The starting design was a nanobody (VHH) modelled against a mostly helical surface of a phage tail protein. No experimental measurements were used, so all structures and binding effects are computational predictions. Residues are numbered sequentially along each chain, not by an antibody scheme.

Target: MAKKKPDLRALALAPNAGFRSKTVTVPEWGDVTVTLREPSAEAWGHWQAMTLPKEGEEDTTLSIAEKTHRNIRGDVVLFIDVLRDENGDPVFTEDDIDTVADIYGPVHSRLLHQALELMASQADAEKK

Starting nanobody: EVQLVESGGGLVQAGGSLRLSCVASGITIRLQPMAWYRQPPGNERDWVATIRAGFTQYADSVKGRFTVSRDNAKNTLYLQMNSLEPEDTATYYCWDNWNYIWGQGTLVTVSS

A model of the two together, with the target as the first chain:
């Protein structure tokens, strides 16, 4: 007796069911394959909290270096949310933000932008 | 050279609508964190809305009335402002958060 599949409730409740994703190969990391997922609403909220001035704080009080550090940490928050292993699980957690920020470079930025393109690509397709 | 140029400001009656534009050159805004700010007369510049890729966020005072969007083909950021109130009177600025670039601003005056 065959079990009916898929179970719609289980599929819709899966941790990554609401996200577009794609698999990419990272030559700089020895050709490993990673999954890139579009960012969650929670990650966007953290990004905004890190990159926008707090109440009473003006952008003119921050040096270029301080603004750059803030923006890199915002990108790291998004990066750790979008980078997934073969099972769709996070590779990094919020505890890793400082560690990842210390080594964040062009490869990480490229991967983040590829993940962000999942959102932009969908918007472009819906327009046409 | 990176430039942001706002337009679309003007005088409008309360309850009316305006659409602001910000045309970018020297950068592609598709994935850039872009924002709108406004400076009411005699006050500091306040955040209005943010967009990056498909994510948008709004200040509580404009939520439901204002919509930020962009046209990637025209490299242009928009702010659609509906149900305008006199308190929305301000100079509106386009902001590229990653490159730290402001536009020159466009004045919106909402009369009662």
């Amino acid at each position: 007796m065959a079990k009916k599949k898929p179970d719609l409730r289980a599929l819709a409740l899966a941790p990554n069911a609401g996200f577009r994703s794609k698999t990419v190969t990272v030559p700089e990391w020895g050709d490993v394959t990673v999954t890139l997922r579009e960012p969650s609403a929670e990650a966007w909220g953290h990004w905004q909290a890190m990159t926008l001035p707090k109440e009473g704080e003006e952008d003119t009080t921050l040096s270029i270096a301080e603004k750059t550090h803030r923006n890199i940490r915002g990108d790291v928050v998004l990066f750790i949310d979008v980078l997934r292993d073969e099972n769709g699980d996070p590779v990094f957690t919020e505890d890793d933000i400082d560690t990842v920020a210390d080594i964040y470079g062009p490869v990480h930025s490229r991967l983040l932008h590829q993940a962000l393109e999942l959102m932009a690509s969908q918007a472009d397709a819906e327009k046409k | 050279e990176v430039q942001l140029v706002e337009s679309g400001g003007g005088l409008v009656q309360a309850g009316g609508s305006l659409r602001l534009s910000c045309v970018a050159s020297g950068i592609t805004i598709r994935l850039q964190p872009m924002a709108w700010y406004r400076q009411p007369p005699g006050n500091e510049r306040d955040w209005v809305a943010t967009i990056r890729a498909g994510f948008t966020q709004y200040a509580d005072s404009v939520k439901g009335r204002f919509t930020v969007s962009r046209d990637n083909a025209k490299n242009t950021l928009y702010l659609q402002m509906n149900s305008l109130e006199p308190e929305d009177t301000a100079t509106y600025y386009c902001w590229d958060n990653w490159n730290y670039i402001w536009g020159q601003g466009t004045l919106v005056t909402v009369s009662s």

All three binder loops took part. In CDR1, R30 formed a salt bridge with target D124, L31 lay against target H113, L116 and E117, and P33 rested on target W47. CDR2 covered target W44, W47, Q48 and L116, and its R52 paired with target D75. In CDR3, W98 and Y100 met target K67, N71 and D75. The binder's own framework W47 leaned on target Q48 and L52. This design served as the current lead until a variant bettered it.

The first variant, Y100E, replaced a tyrosine that lay along target K67 and hydrogen bonded to target N71. Its affinity was estimated to be far lower than that of the current lead. The complex could not be modelled reliably. Glutamate might be expected to pair with lysine, but the charge apparently could not replace the ring and its hydroxyl.

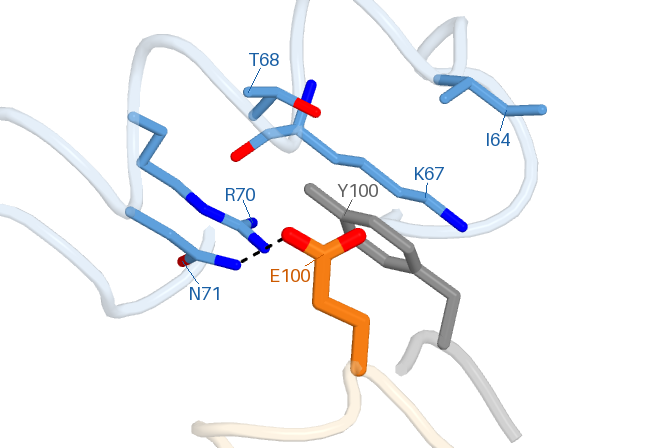
Y100E beside target K67, R70 and N71, with the old side chain in gray, the new one in orange and target residues in blue. Each close-up shows one of several predicted models, with close polar atoms joined by dashes; a bond that most other predictions lack is treated as absent in the text.

F55Y+Y100K added a hydroxyl to the ring resting on target W44 and put lysine where tyrosine had met target K67 and N71. The predicted effect on binding was a large loss. No dependable arrangement emerged. Lysine may have been repelled by target K67 and R70, although the two mutations were not separated.

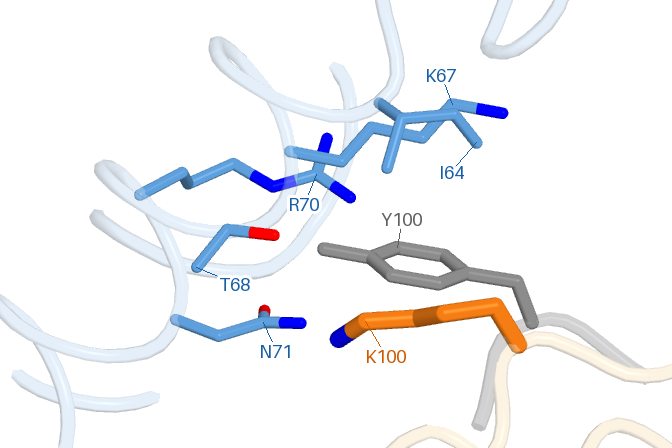
Y100K near target K67, R70 and N71, with the variant laid onto the current lead's pose.

F55P changed only the phenylalanine against target W44. Predicted binding dropped sharply, and the binder's placement became uncertain. Proline offers little surface to a tryptophan and restricts the backbone, so both packing and loop shape could have suffered.

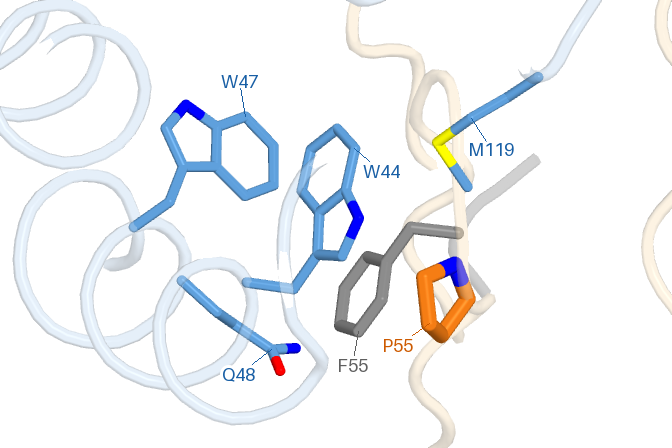
F55P near target W44, W47 and Q48, superimposed on the current lead's pose.

R30P+Y100L replaced the arginine paired with target D124 and the tyrosine at target K67 and N71. Compared with the current lead, this binder showed a large loss of computed affinity. It found no convincing position. Neither new side chain can make the polar bond of its predecessor, and either could have been responsible.

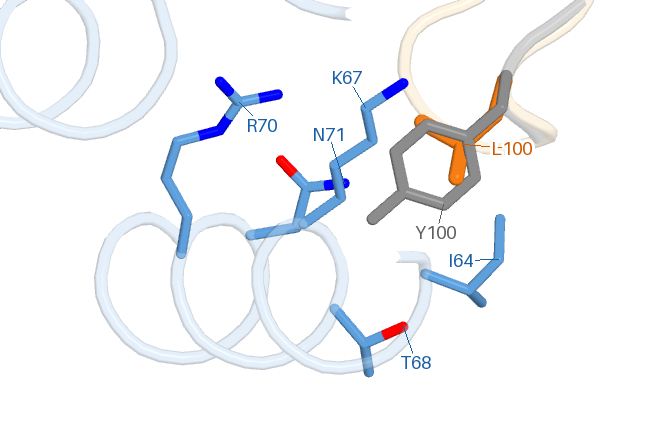
Y100L near target K67, R70 and N71, overlaid on the current lead's pose.

G54M gave a side chain to a CDR2 glycine that only grazed target M119. Affinity was estimated to be much lower, with no trustworthy model of the complex. A glycine with little contact can still matter, perhaps because its loop needs an unusual backbone angle or has no room to spare.

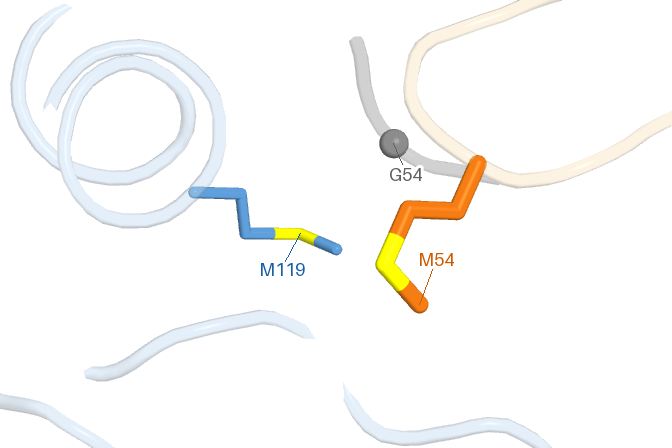
G54M beside target M119.

R52L+N97T altered the arginine that lay across target W44 and W47 while pairing with target D75, and an asparagine at the fringe of target T51 and N71. The prediction was a large loss of binding, and the orientation was unresolved. Leucine lacks arginine's reach and flat, charged end, but N97T may also have contributed.

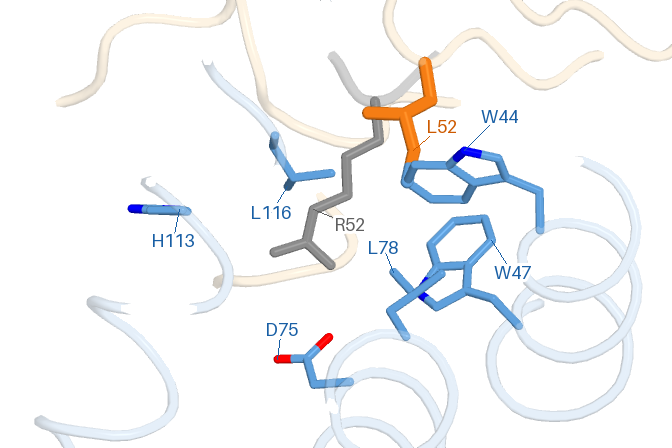
R52L among target W44, W47, D75 and L116.

L31N+R52H changed the leucine on target H113, L116 and E117, along with the arginine at target W44, W47 and D75. Modelled binding fell steeply, leaving no reliable contacts to inspect. Asparagine is a poor partner for a leucine, and histidine is shorter than arginine and usually neutral, so both sites may have weakened.

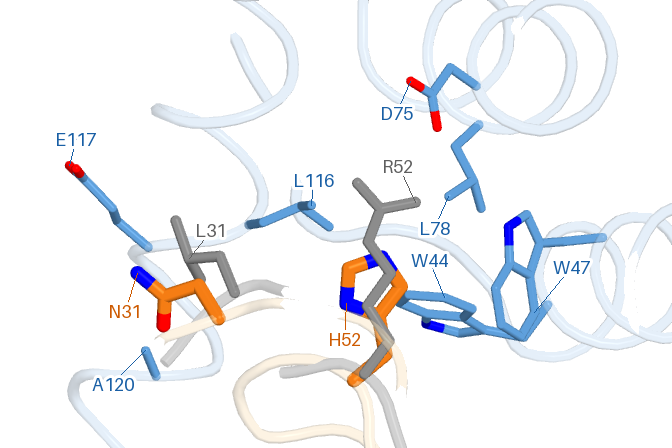
L31N+R52H near target W44, W47, D75, L116 and E117.

G54Y+W98T enlarged the glycine near target M119 and shrank the tryptophan lying on target N71 and D75. This binder showed far less predicted affinity than the current lead, and its docking was uncertain. Since G54M alone had been costly, losing the glycine might suffice as an explanation.

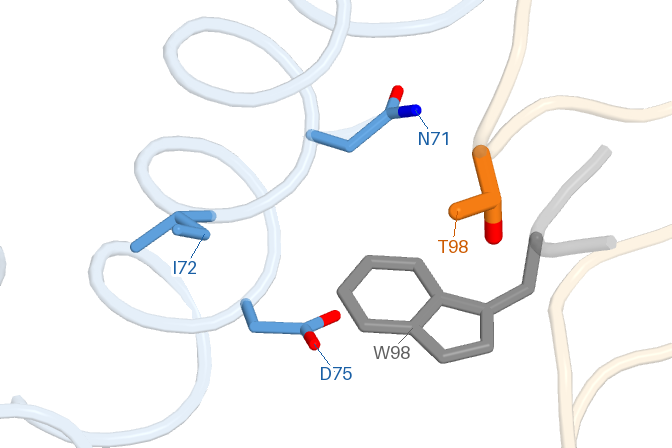
W98T beside target N71, I72 and D75.

W98T+Y100D replaced both CDR3 aromatics covering target K67, N71 and D75. Affinity was estimated to be far lower, again without a credible complex. The short side chains probably left this helix poorly covered, and the result echoed Y100E.

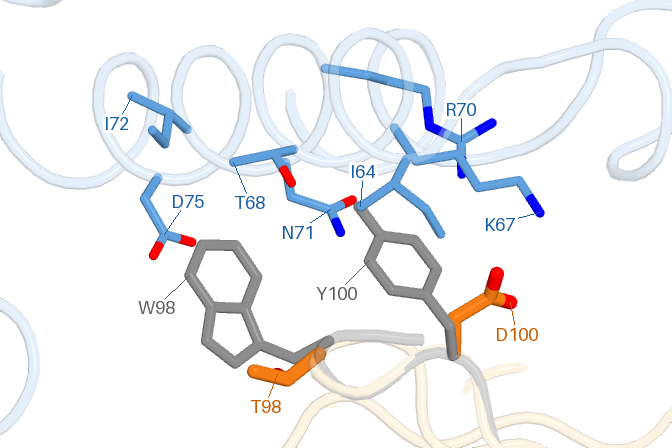
W98T+Y100D near target K67, N71 and D75, laid onto the current lead's pose.

L31R+N97R put arginines in place of the leucine on target H113, L116 and E117 and the asparagine brushing target T51 and N71. The computed outcome was a large loss, with no well-defined binding mode. Arginine at 97 may have been crowded or repelled by target R70, while position 31 gave up its hydrophobic character.

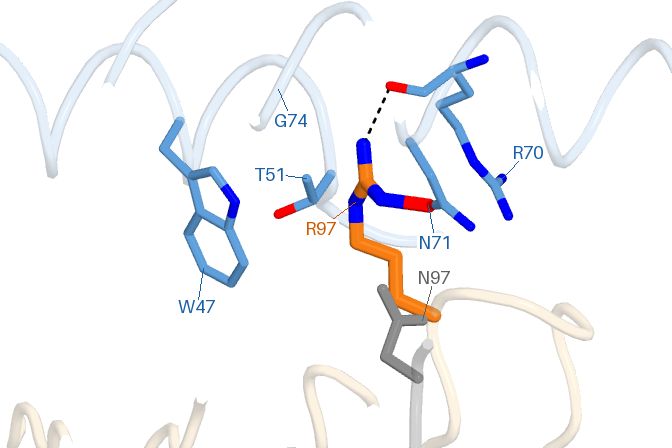
N97R near target W47, T51, R70 and N71.

T50M+R52L changed the threonine against target W47 and the arginine at target W44, W47 and D75. Predicted binding dropped heavily, and the binder could not be placed with confidence. Adding aliphatic surface beside the tryptophans did not appear to be enough, though neither mutation was tested alone.

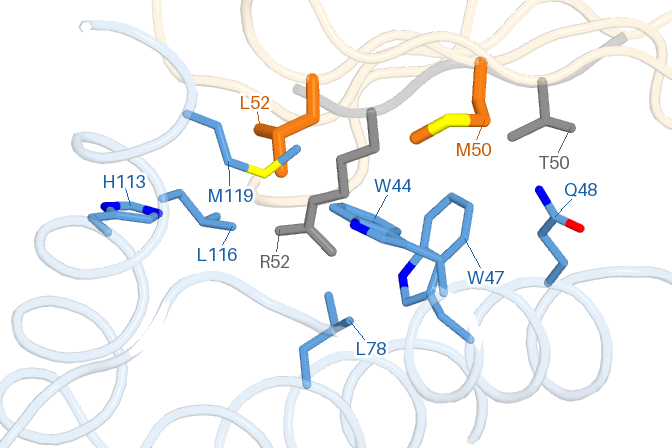
T50M+R52L near target W44, W47, Q48 and L78.

L31M exchanged the leucine on target H113, L116 and E117 for another hydrophobic residue. The variant showed a large loss of modelled affinity and no dependable pose. Leucine's branched shape may matter, but the contacts did not explain so strong a response to so mild a change.

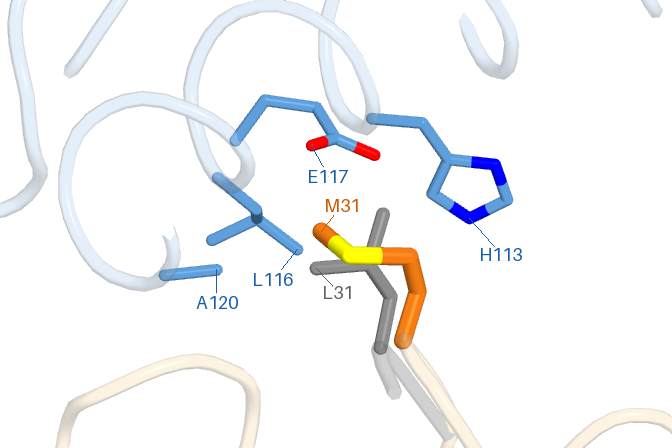
L31M beside target H113, L116, E117 and A120.

F55W+W98K enlarged the ring on target W44 and replaced the tryptophan on target N71 and D75. Its affinity was estimated to be higher, and it became the current lead. W55 spread over target W44, W47 and Q48, while K98 made a backbone hydrogen bond with target N71. The binder's framework R70 gained a backbone hydrogen bond with target K127, and binder A53 left target L116. The broader ring plausibly covered the aromatic patch better, but the credit belonged to the pair.

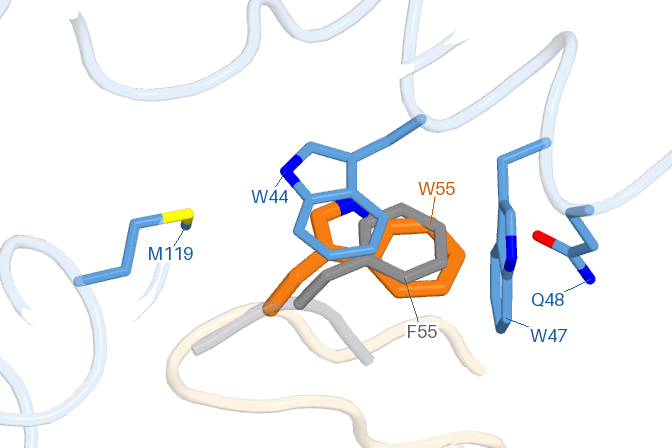
F55W against target W44, W47 and Q48.

P33A, added to that design, changed the CDR1 proline on target W47. The predicted effect was a gain, making this the current lead. Alanine kept the contact, and the differences appeared in the binder's framework. Y37 hydrogen bonded to the backbone of target P53 and R45 settled against target E58, although D46 came near the like charge of target E55. Removing proline's constraint may have let the framework meet this target loop.

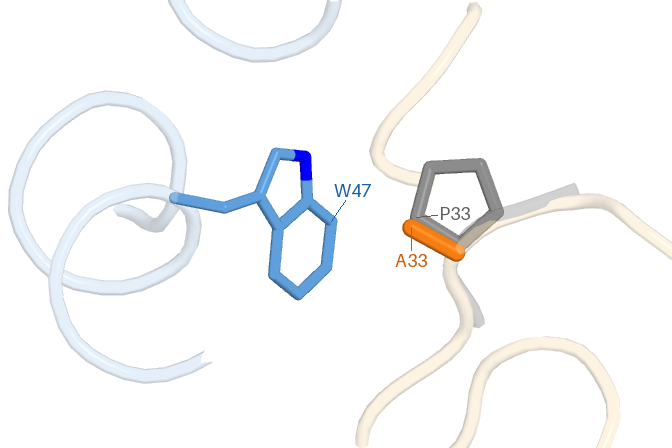
P33A beside target W47.

R52Y+T56K replaced the arginine at target W44, W47 and D75, and a threonine with no consistent target contact. Predicted binding rose, and both mutations were carried into the current lead. Y52 gave up the salt bridge but kept both tryptophans and reached target L78 and L116, while K56 made no lasting contact. Binder Q39 and N97 gained hydrogen bonds to target E58 and R70 respectively, binder E44 met target G56, and binder L31 left target H113. Tyrosine was the likelier contributor, though it was not isolated. A long, flat side chain seemed to suit this hollow, which would also fit the losses with leucine and histidine.

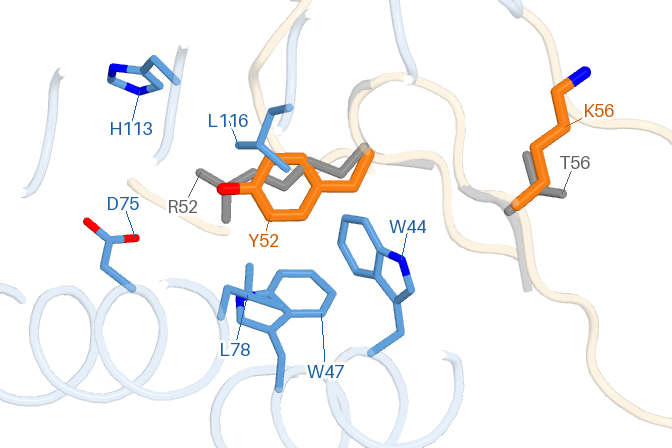
R52Y+T56K, with target W44, W47, D75, L78 and L116 drawn.

R30K+W55L changed the arginine now paired with target E117 and D124, and the tryptophan on target W44, W47 and Q48. Compared with the current lead, this binder showed a loss of predicted affinity. K30 held no regular contact, and L55 touched target P39, W44 and M119. Binder Y52 gained a hydrogen bond to target D75, but those from binder Q39 to target E58 and binder T50 to target Q48 disappeared. Binder E44 also approached the like charge of target E58. The lost salt bridges and ring coverage probably outweighed the new contacts.

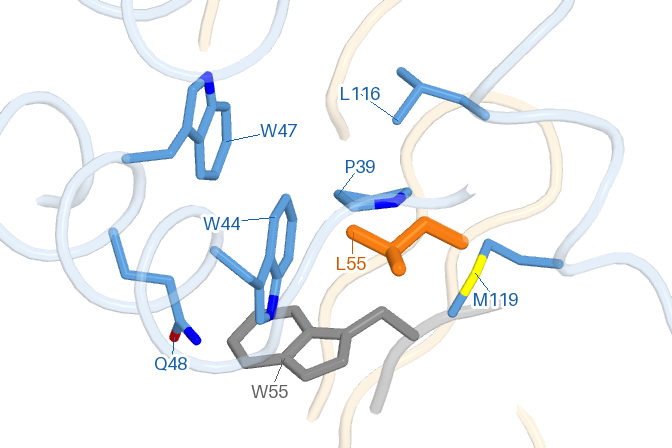
W55L near target P39, W44, W47, Q48 and M119.

W55L alone removed the same ring from target W44, W47 and Q48 while keeping R30. Affinity was estimated to be far lower than that of the current lead. The binder shifted, with L55 on target W44 and M119. Binder T50 and Q57 moved onto target W44, but R30 lost its salt bridges and Q39 its bond to target E58. The tryptophan thus seemed to hold the whole binder in register. The contacts did not explain why the loss was smaller with R30K present.

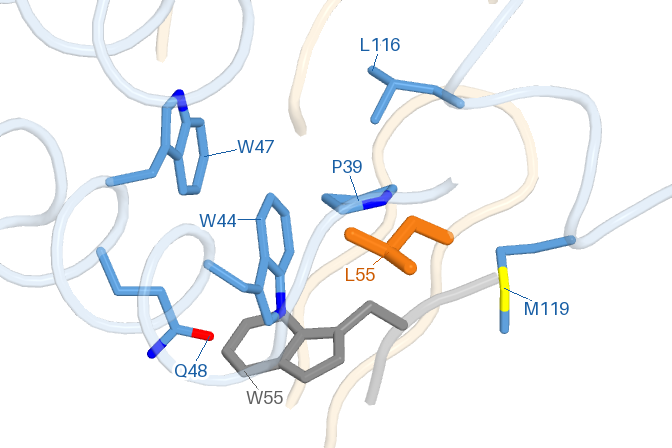
W55L with target W44, W47, Q48 and M119.

N99D put a negative charge on a CDR3 residue that only skimmed target K67. The computed result was a loss of binding, so the current lead stood. D99 made a backbone hydrogen bond with target K67 rather than a salt bridge. Binder W47 and W95 gained contact with target L52, but binder R30 lost target D124 and binder Q39 lost target E58. Binder E44 left target G56 and neared the like charge of target E58. The local gain apparently cost better interactions elsewhere.

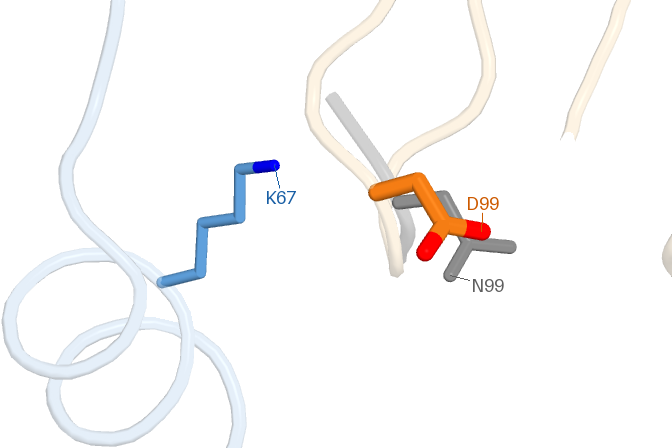
N99D beside target K67.

The best design overall carried P33A+R52Y+F55W+T56K+W98K. It was predicted to bind far better than the start, with a confidently modelled interface.

Final nanobody: EVQLVESGGGLVQAGGSLRLSCVASGITIRLQAMAWYRQPPGNERDWVATIYAGWKQYADSVKGRFTVSRDNAKNTLYLQMNSLEPEDTATYYCWDNKNYIWGQGTLVTVSS

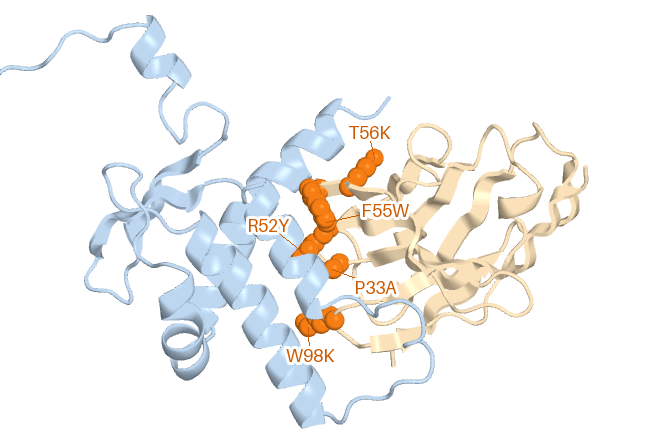
The final complex, with the target in pale blue, the binder in pale orange and side chains that differ from the start as orange spheres.

For this target, the predictions favor large aromatics over target W44 and W47: tryptophan at binder position 55, and tyrosine at 52 reaching toward target L78 and L116. Around that core they favor alanine at 33, glycine at 54, leucine at 31 against target L116, and arginine at 30 facing target E117 and D124. In CDR3 they favor tyrosine at 100 along target L62, K67 and R70, with asparagine kept at 97 and 99. The lysines at 56 and 98 were accepted, but neither was shown to help alone. The binder's framework belongs to the interface too, with Y37, Q39, R45, W95 and W102 meeting the target loop from P53 to E58, and R70 and N72 meeting target D124.

The predictions argue against leucine or proline at binder position 55, bulk at 54, and even a conservative exchange at 31. They also disfavor acids at 99 or 100, however inviting target K67 looks, and poses that bring binder E44 close to the like charge of target E58.